Target, a UBP-type domain-containing protein: MAFKVKECEHLNNVTEVGVIEKAECSDCVEMGSNWVHLRKCVDCGYIGCCDSSVNKHATKHFQSKGHPVIVSAEEGENWAWCYNDEIFKRL

Starting design, a 92-residue minibinder: QNAEERRYRRDKRRHKRLYKRNTRYLKKTIRLLEKQGKTALAQEYRDQVAYDKEVYRIMQHADPPVVRYMVEDGEEMLEFLKEQYAEAKANQ

Modelled complex:
Amino acid sequence: MAFKVKECEHLNNVTEVGVIEKAECSDCVEMGSNWVHLRKCVDCGYIGCCDSSVNKHATKHFQSKGHPVIVSAEEGENWAWCYNDEIFKRL
Amino acid sequence: QNAEERRYRRDKRRHKRLYKRNTRYLKKTIRLLEKQGKTALAQEYRDQVAYDKEVYRIMQHADPPVVRYMVEDGEEMLEFLKEQYAEAKANQ
Repeated sequence: MAFKVKECEHLNNVTEVGVIEKAECSDCVEMGSNWVHLRKCVDCGYIGCCDSSVNKHATKHFQSKGHPVIVSAEEGENWAWCYNDEIFKRL
Repeated sequence: QNAEERRYRRDKRRHKRLYKRNTRYLKKTIRLLEKQGKTALAQEYRDQVAYDKEVYRIMQHADPPVVRYMVEDGEEMLEFLKEQYAEAKANQ
């Protein structure tokens, strides 16, 4: 009857992308590399390149810091992803 | 690397097919629900059509594992929607 909504404890309180002050992957800039799309860590605000990018800095940030949730840092994209639970949330 | 890119492109195509097919089932079921006077339920289906359209736009830019997740979700939804359409059709 009703459509299923998958639940994730890490995503419960994530309701918006928030402010993106500088849309760049700082680690790519520092090493002279490029990115395709940008992601923002909800826990600390780190902005890194997506998994379509050669360097995958957002995923590396998750792997090193354990911060489980990113949002898109691309204009007009309102979504979140939980690395731990592997669940997508449209915001 | 090339295999990962080919898989990503394949998943995007698969998601597109699922999106189109799921939208078709939703719309067919909406028509039946409205004929049956089930207006509130039909509105839930219309809301899902709009949600799926926004998700489809997002998947053009989403990371490979996110697209893979949505392919799996779309496959589960297709089976659910086939059942819902069959139920609505049986109530004619």

The site centered on target strands carrying the aromatic Trp79, Trp81 and Phe88 and the basic Arg39 and Arg90. Target loops added His37, Asp51 and Glu77, along with Phe3 and Lys6 near the N-terminus. The binder met this surface mainly through helices 2 and 3 and the loop between them. All structures were computed, so every effect on binding described here is a prediction, not a measurement.

The first variant carried D63W. From the loop between helices 2 and 3, binder Asp63 formed a salt bridge with target Arg39 and hydrogen-bonded to the backbone of target Asp51, lying against that residue despite their like charges. The edit was predicted to impair binding severely, and the starting design remained the incumbent. The variant could not be placed reliably on the target. A bulky, uncharged indole probably could not replace a small carboxylate in this polar spot.

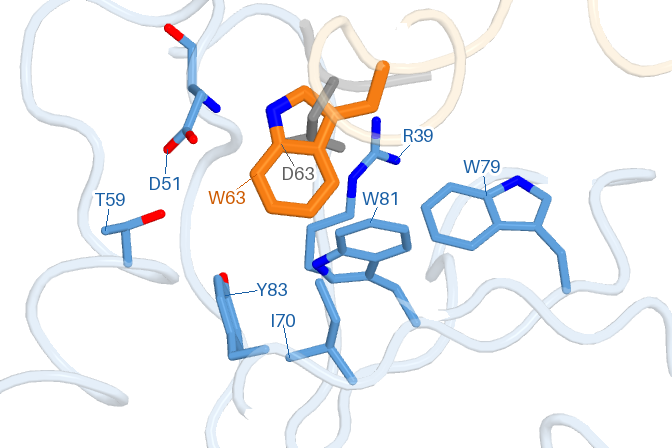
D63W, with the old side chain in gray, the new one in orange, and target residues including Arg39, Asp51 and Trp79 in blue. Each close-up shows one of several predicted models, with close polar atoms joined by dashes; the description keeps to bonds found in a majority of the models.

Y8R/E44M/D63V changed the same aspartate together with binder Tyr8, which grazed target Ser52, and Glu44, which brushed target Met1, Ala2 and Phe3. This combination was expected to reduce affinity sharply. Again no dependable binding mode emerged. Valine can make neither of the aspartate's polar interactions, so D63V was the likeliest cause, though the other edits could have contributed.

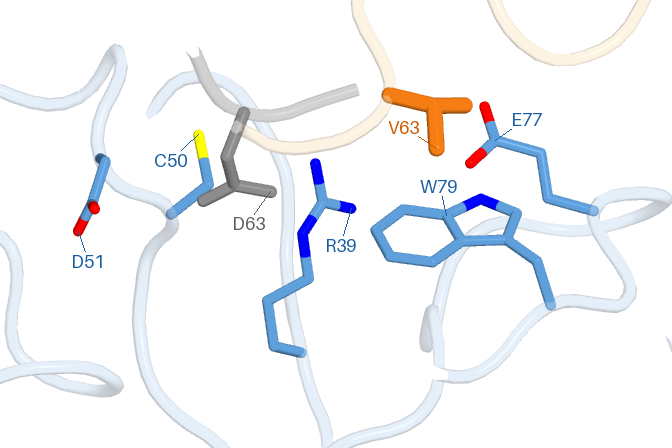
D63V, overlaid on the incumbent's pose, with target Arg39, Cys50, Asp51, Glu77 and Trp79.

In helix 3, V66Y replaced a valine nestled against target Trp81 and Phe88. It was predicted to be strongly deleterious. The modeled complex was too uncertain to assign new contacts, but the space among the target's aromatic rings may have been too tight for tyrosine.

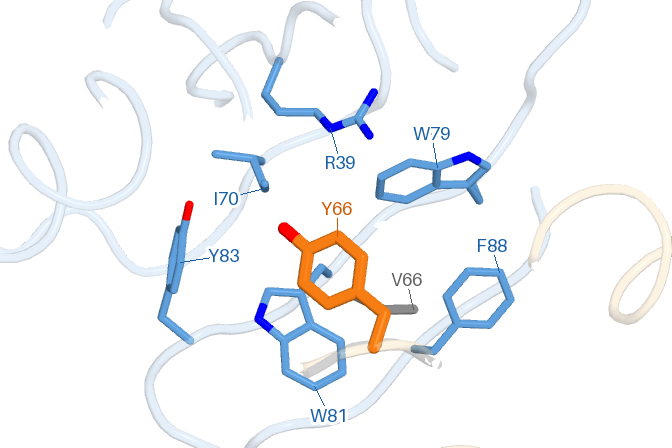
V66Y among target residues including Trp79, Trp81 and Phe88.

E44V/Y51F/D63E altered the binder's peripheral Glu44, its Tyr51, which lay against target Arg90, and Asp63, the partner of target Arg39 and Asp51. Binding was predicted to be greatly impaired. Val44 now rested on target Met1 and Phe3, and Phe51 stayed against Arg90. Glu63 kept the salt bridge but lost the hydrogen bond to the Asp51 backbone, while binder His61 lost its backbone hydrogen bond to target His37. Glutamate's extra methylene may have upset the loop's fit, although this variant did not isolate that edit.

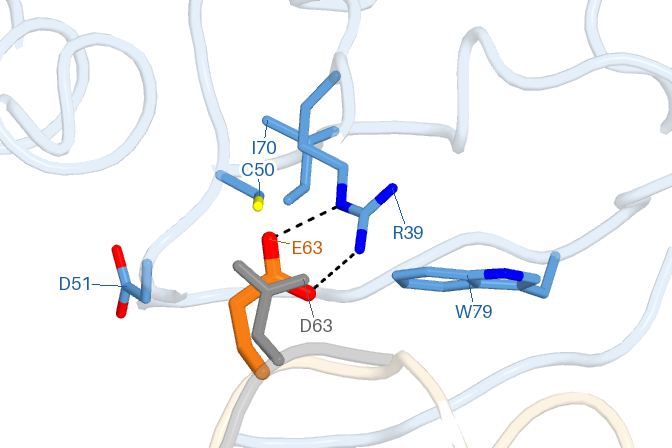
D63E beside target Arg39, Cys50, Asp51, Ile70 and Trp79.

In T29I/H61R/P65V, the most engaged of the old residues was binder His61. It lay against target His37, made backbone hydrogen bonds to His37 and Arg39, and hydrogen-bonded to target Glu77. Binder Pro65 only skimmed target Asp51 and Trp81, and Thr29 had no lasting contact. The variant was expected to reduce affinity and was dropped. Yet Arg61 kept the backbone bonds, added a hydrogen bond to His37 and formed salt bridges with target Glu74 and Glu77, while Val65 settled against Trp81. These richer contacts did not explain the loss.

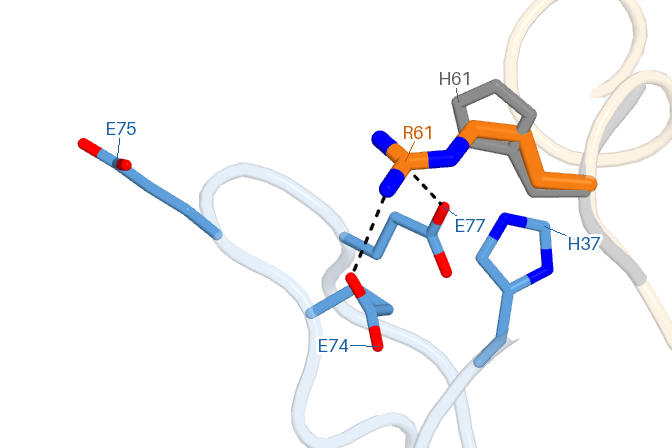
H61R with target His37, Glu74, Glu75 and Glu77.

M70L exchanged a helix 3 methionine that leaned on target Phe88. The edit was predicted to improve binding, and this variant became the incumbent. Leu70 still met Phe88, although binder Met59 no longer did. Leucine is less flexible than methionine and may have covered the ring at a smaller entropic cost.

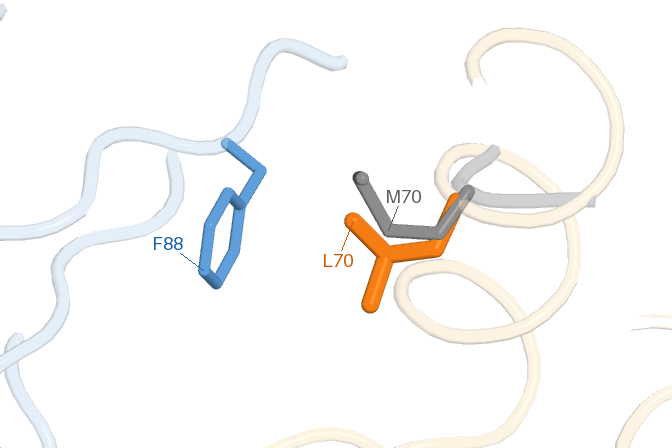
M70L next to target Phe88.

On helix 2, I58Q replaced an isoleucine in contact with target Trp79 and Phe88. It was expected to reduce affinity greatly. Gln58 left both rings and hydrogen-bonded to the backbone of target Asn78. Nearby, binder Met59 moved onto those rings and Val55 reached target Arg90. However, binder His61 lost its backbone bond to target His37, Pro64 left target Asp51, and Val66 left Phe88. The new polar bond apparently could not repay the disrupted hydrophobic packing.

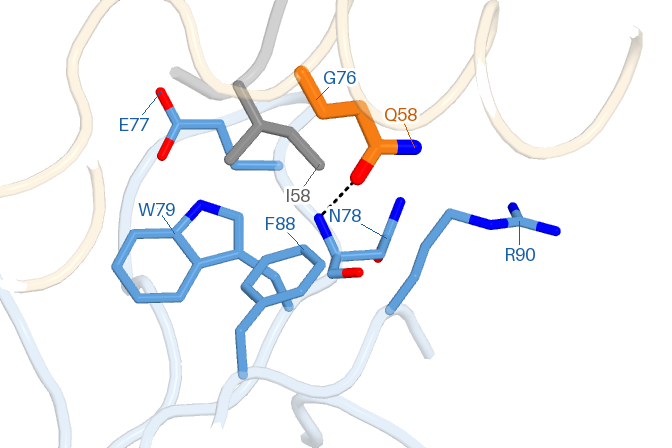
I58Q with target residues including Asn78, Trp79 and Phe88.

K38E reversed the charge of a binder loop lysine that had no persistent contact with the target. The change was predicted to be neutral and was not kept. Glu38 was equally unengaged, which probably explained why its charge mattered so little.

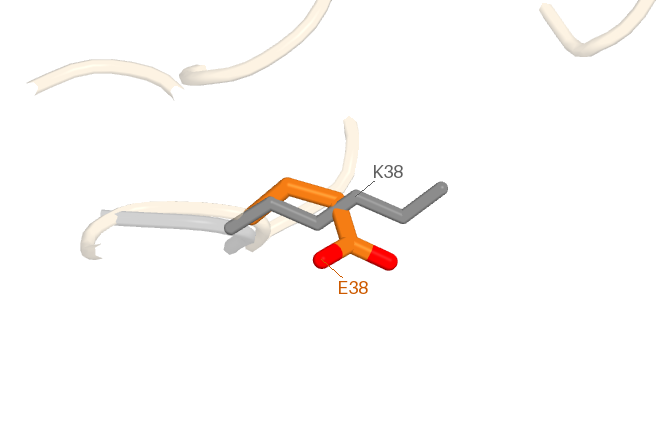
K38E, with no target residue near enough to be drawn.

Q48H changed a helix 2 glutamine lying against target Phe3. This edit was expected to enhance affinity, and it joined M70L in the incumbent. His48 had the same partner, so any advantage presumably lay in the quality of the contact: a flat imidazole may fit a phenyl ring better than a flexible glutamine does.

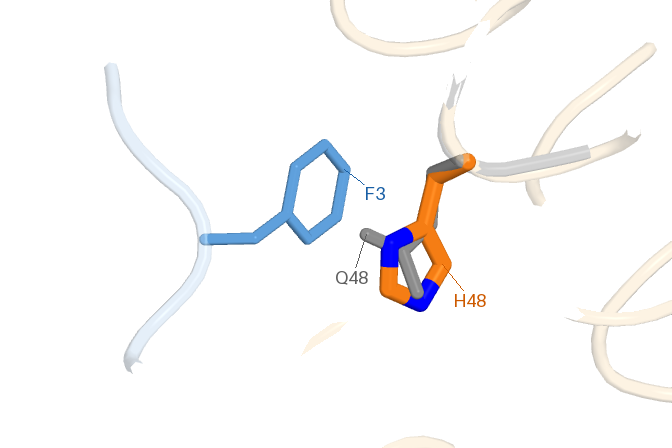
Q48H beside target Phe3.

Y8L replaced the helix 1 tyrosine that grazed target Ser52. Affinity was expected to stay about the same, and the incumbent stood. Leu8 touched Ser52 just as lightly, suggesting that the ring had contributed little at this edge of the interface.

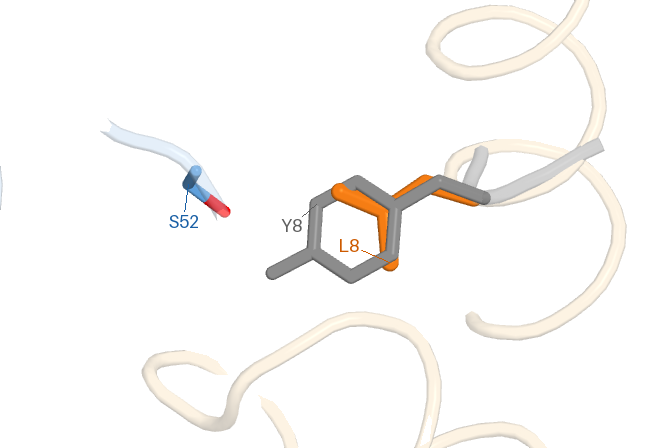
Y8L near target Ser52.

D63K put a lysine where the binder's aspartate engaged target Arg39 and the backbone of target Asp51. It was predicted to be highly deleterious. No trustworthy arrangement of the complex was found. A long, positive side chain would forfeit the salt bridge and probably repel Arg39, and the nearby negative charge of Asp51 evidently offered no rescue.

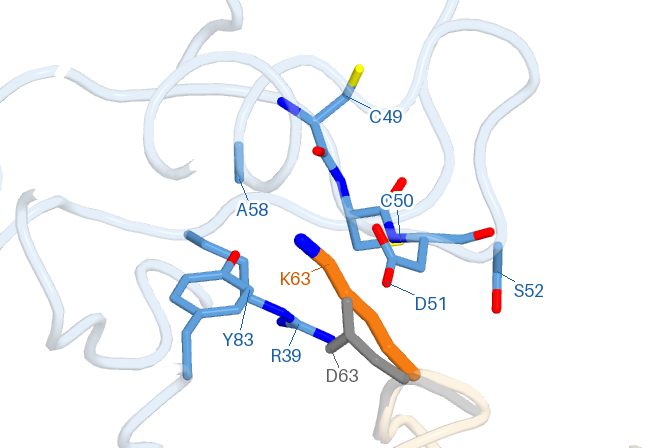
D63K, overlaid on the incumbent's pose, with target residues including Arg39, Asp51 and Ser52.

L70S substituted serine for the incumbent's leucine against target Phe88. The edit was predicted to impair binding, so leucine stayed. Ser70 had no stable target contact. Binder Met59 returned to Phe88, but His61 lost its backbone bond to target His37, and Val66 lost a contact it had by then acquired with target Trp79. Compared with methionine and leucine, serine was probably too short and polar to cover the ring.

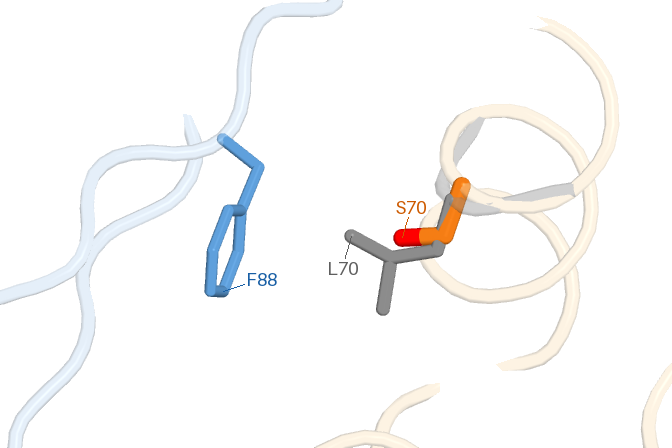
L70S next to target Phe88.

D63N swapped the carboxylate facing target Arg39 and Asp51 for an amide of similar size. This was expected to reduce affinity by a wide margin. Asn63 hydrogen-bonded to Arg39 and still lay against Asp51, but lacked both the salt bridge and the bond to the Asp51 backbone. Binder Val55 and Val66 lost target Phe88 and Trp79, respectively, and the backbone bond from binder His61 to target His37 disappeared. Taken with the other substitutions here, this suggested that the position needed both aspartate's charge and its short reach.

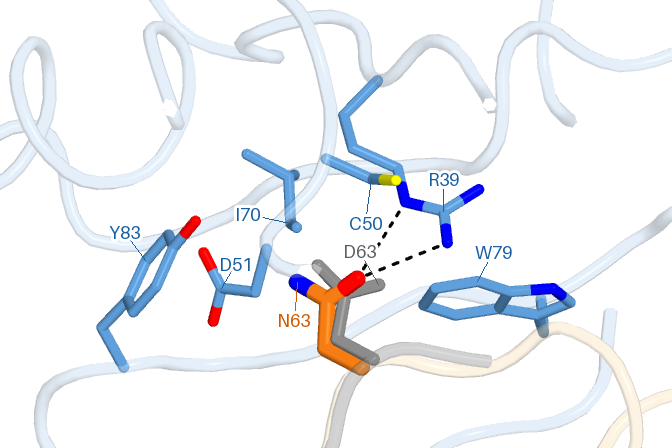
D63N with target residues including Arg39, Asp51 and Trp79.

Y45F removed the hydroxyl from a helix 2 tyrosine resting on target Phe3. Predicted to be neutral, it was not carried forward. Phe45 preserved the contact, and binder Phe80 picked up target Ala2. The ring, rather than its hydroxyl, seemed to supply the packing.

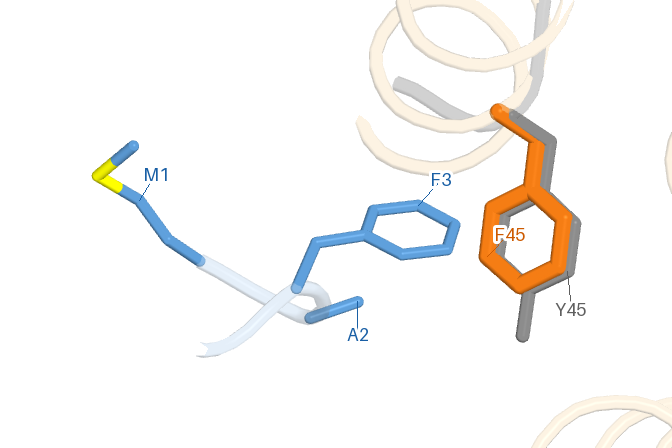
Y45F with target Met1, Ala2 and Phe3.

E44R/E76P/M77Q involved binder residues facing the target's N-terminal segment: Glu44 brushed its start, Glu76 formed a salt bridge with target Lys6, and Met77 lay against target Phe3. Together the edits were predicted to impair binding severely. Neither Arg44 nor Pro76 held a contact, Gln77 scarcely reached Phe3, and binder Asp73 also lost its salt bridge to Lys6. Proline may have distorted helix 3 while glutamine weakened the hydrophobic cover of Phe3, but their shares could not be separated.

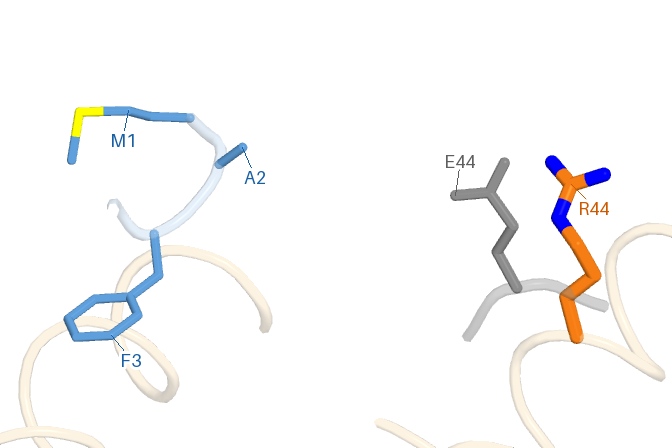
E44R with target Met1, Ala2 and Phe3.

Y8L/E54D/P65A changed binder Glu54, which in the incumbent lay against target Arg90 without the salt bridge seen at the start. It also replaced binder Tyr8, marginally touching target Ser52, and Pro65, marginally touching target Asp51 and Trp81. The combination was predicted to be beneficial and became the incumbent. Asp54 both contacted Arg90 and formed a salt bridge with it, while Leu8 grazed Ser52 and Ala65 grazed Trp81. The shorter acid may have placed its charge better, or alanine may have relaxed the start of helix 3. Y8L alone had been neutral, but neither of the other edits was tested separately.

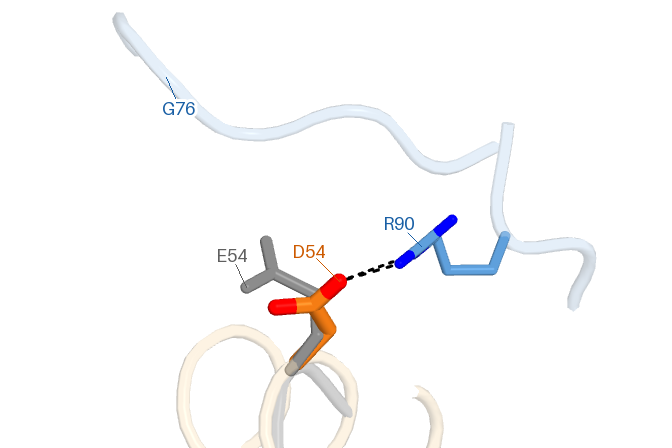
E54D with target Gly76 and Arg90.

The best design overall carried Y8L/Q48H/E54D/P65A/M70L. Its interface was modeled with confidence, and it was predicted to bind far better than the starting design.

Final design: QNAEERRLRRDKRRHKRLYKRNTRYLKKTIRLLEKQGKTALAQEYRDHVAYDKDVYRIMQHADPAVVRYLVEDGEEMLEFLKEQYAEAKANQ

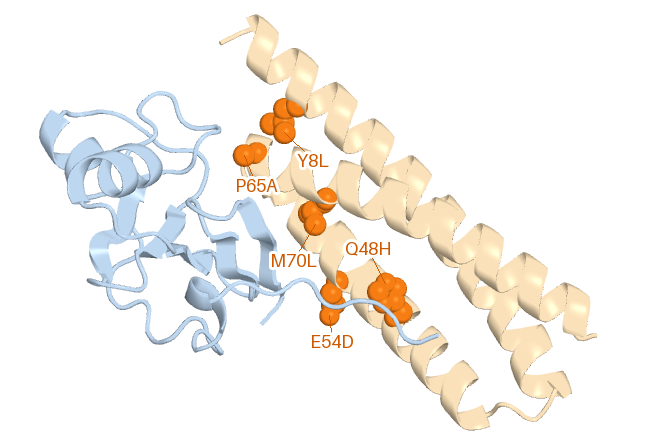
The whole final complex, with the target in pale blue, the binder in pale orange and the side chains changed from the start as orange spheres.

For this target, the predictions favored a precise polar anchor beside closely fitted hydrophobic packing. The anchor was binder Asp63, pairing with target Arg39 and the Asp51 backbone, supported by binder His61 against target His37. The target's Trp79, Trp81 and Phe88 patch was best served by aliphatic side chains at binder Ile58, Val66 and Leu70, alongside the unedited Val55 and Tyr69. Target Phe3 was surrounded by binder Leu26, Met77 and Phe80, with either tyrosine or phenylalanine at position 45 and histidine preferred to glutamine at 48. Acids met the target's other basic residues, binder Asp54 pairing with Arg90 and binder Asp73 and Glu76 with Lys6, though their individual value was not isolated. The predictions disfavored every replacement tried for Asp63, even conservative ones, as well as a bulky ring at 66 and polar side chains at 58 or 70. Less certainly, since those edits came together, they also argued against proline at 76 and a polar residue at 77.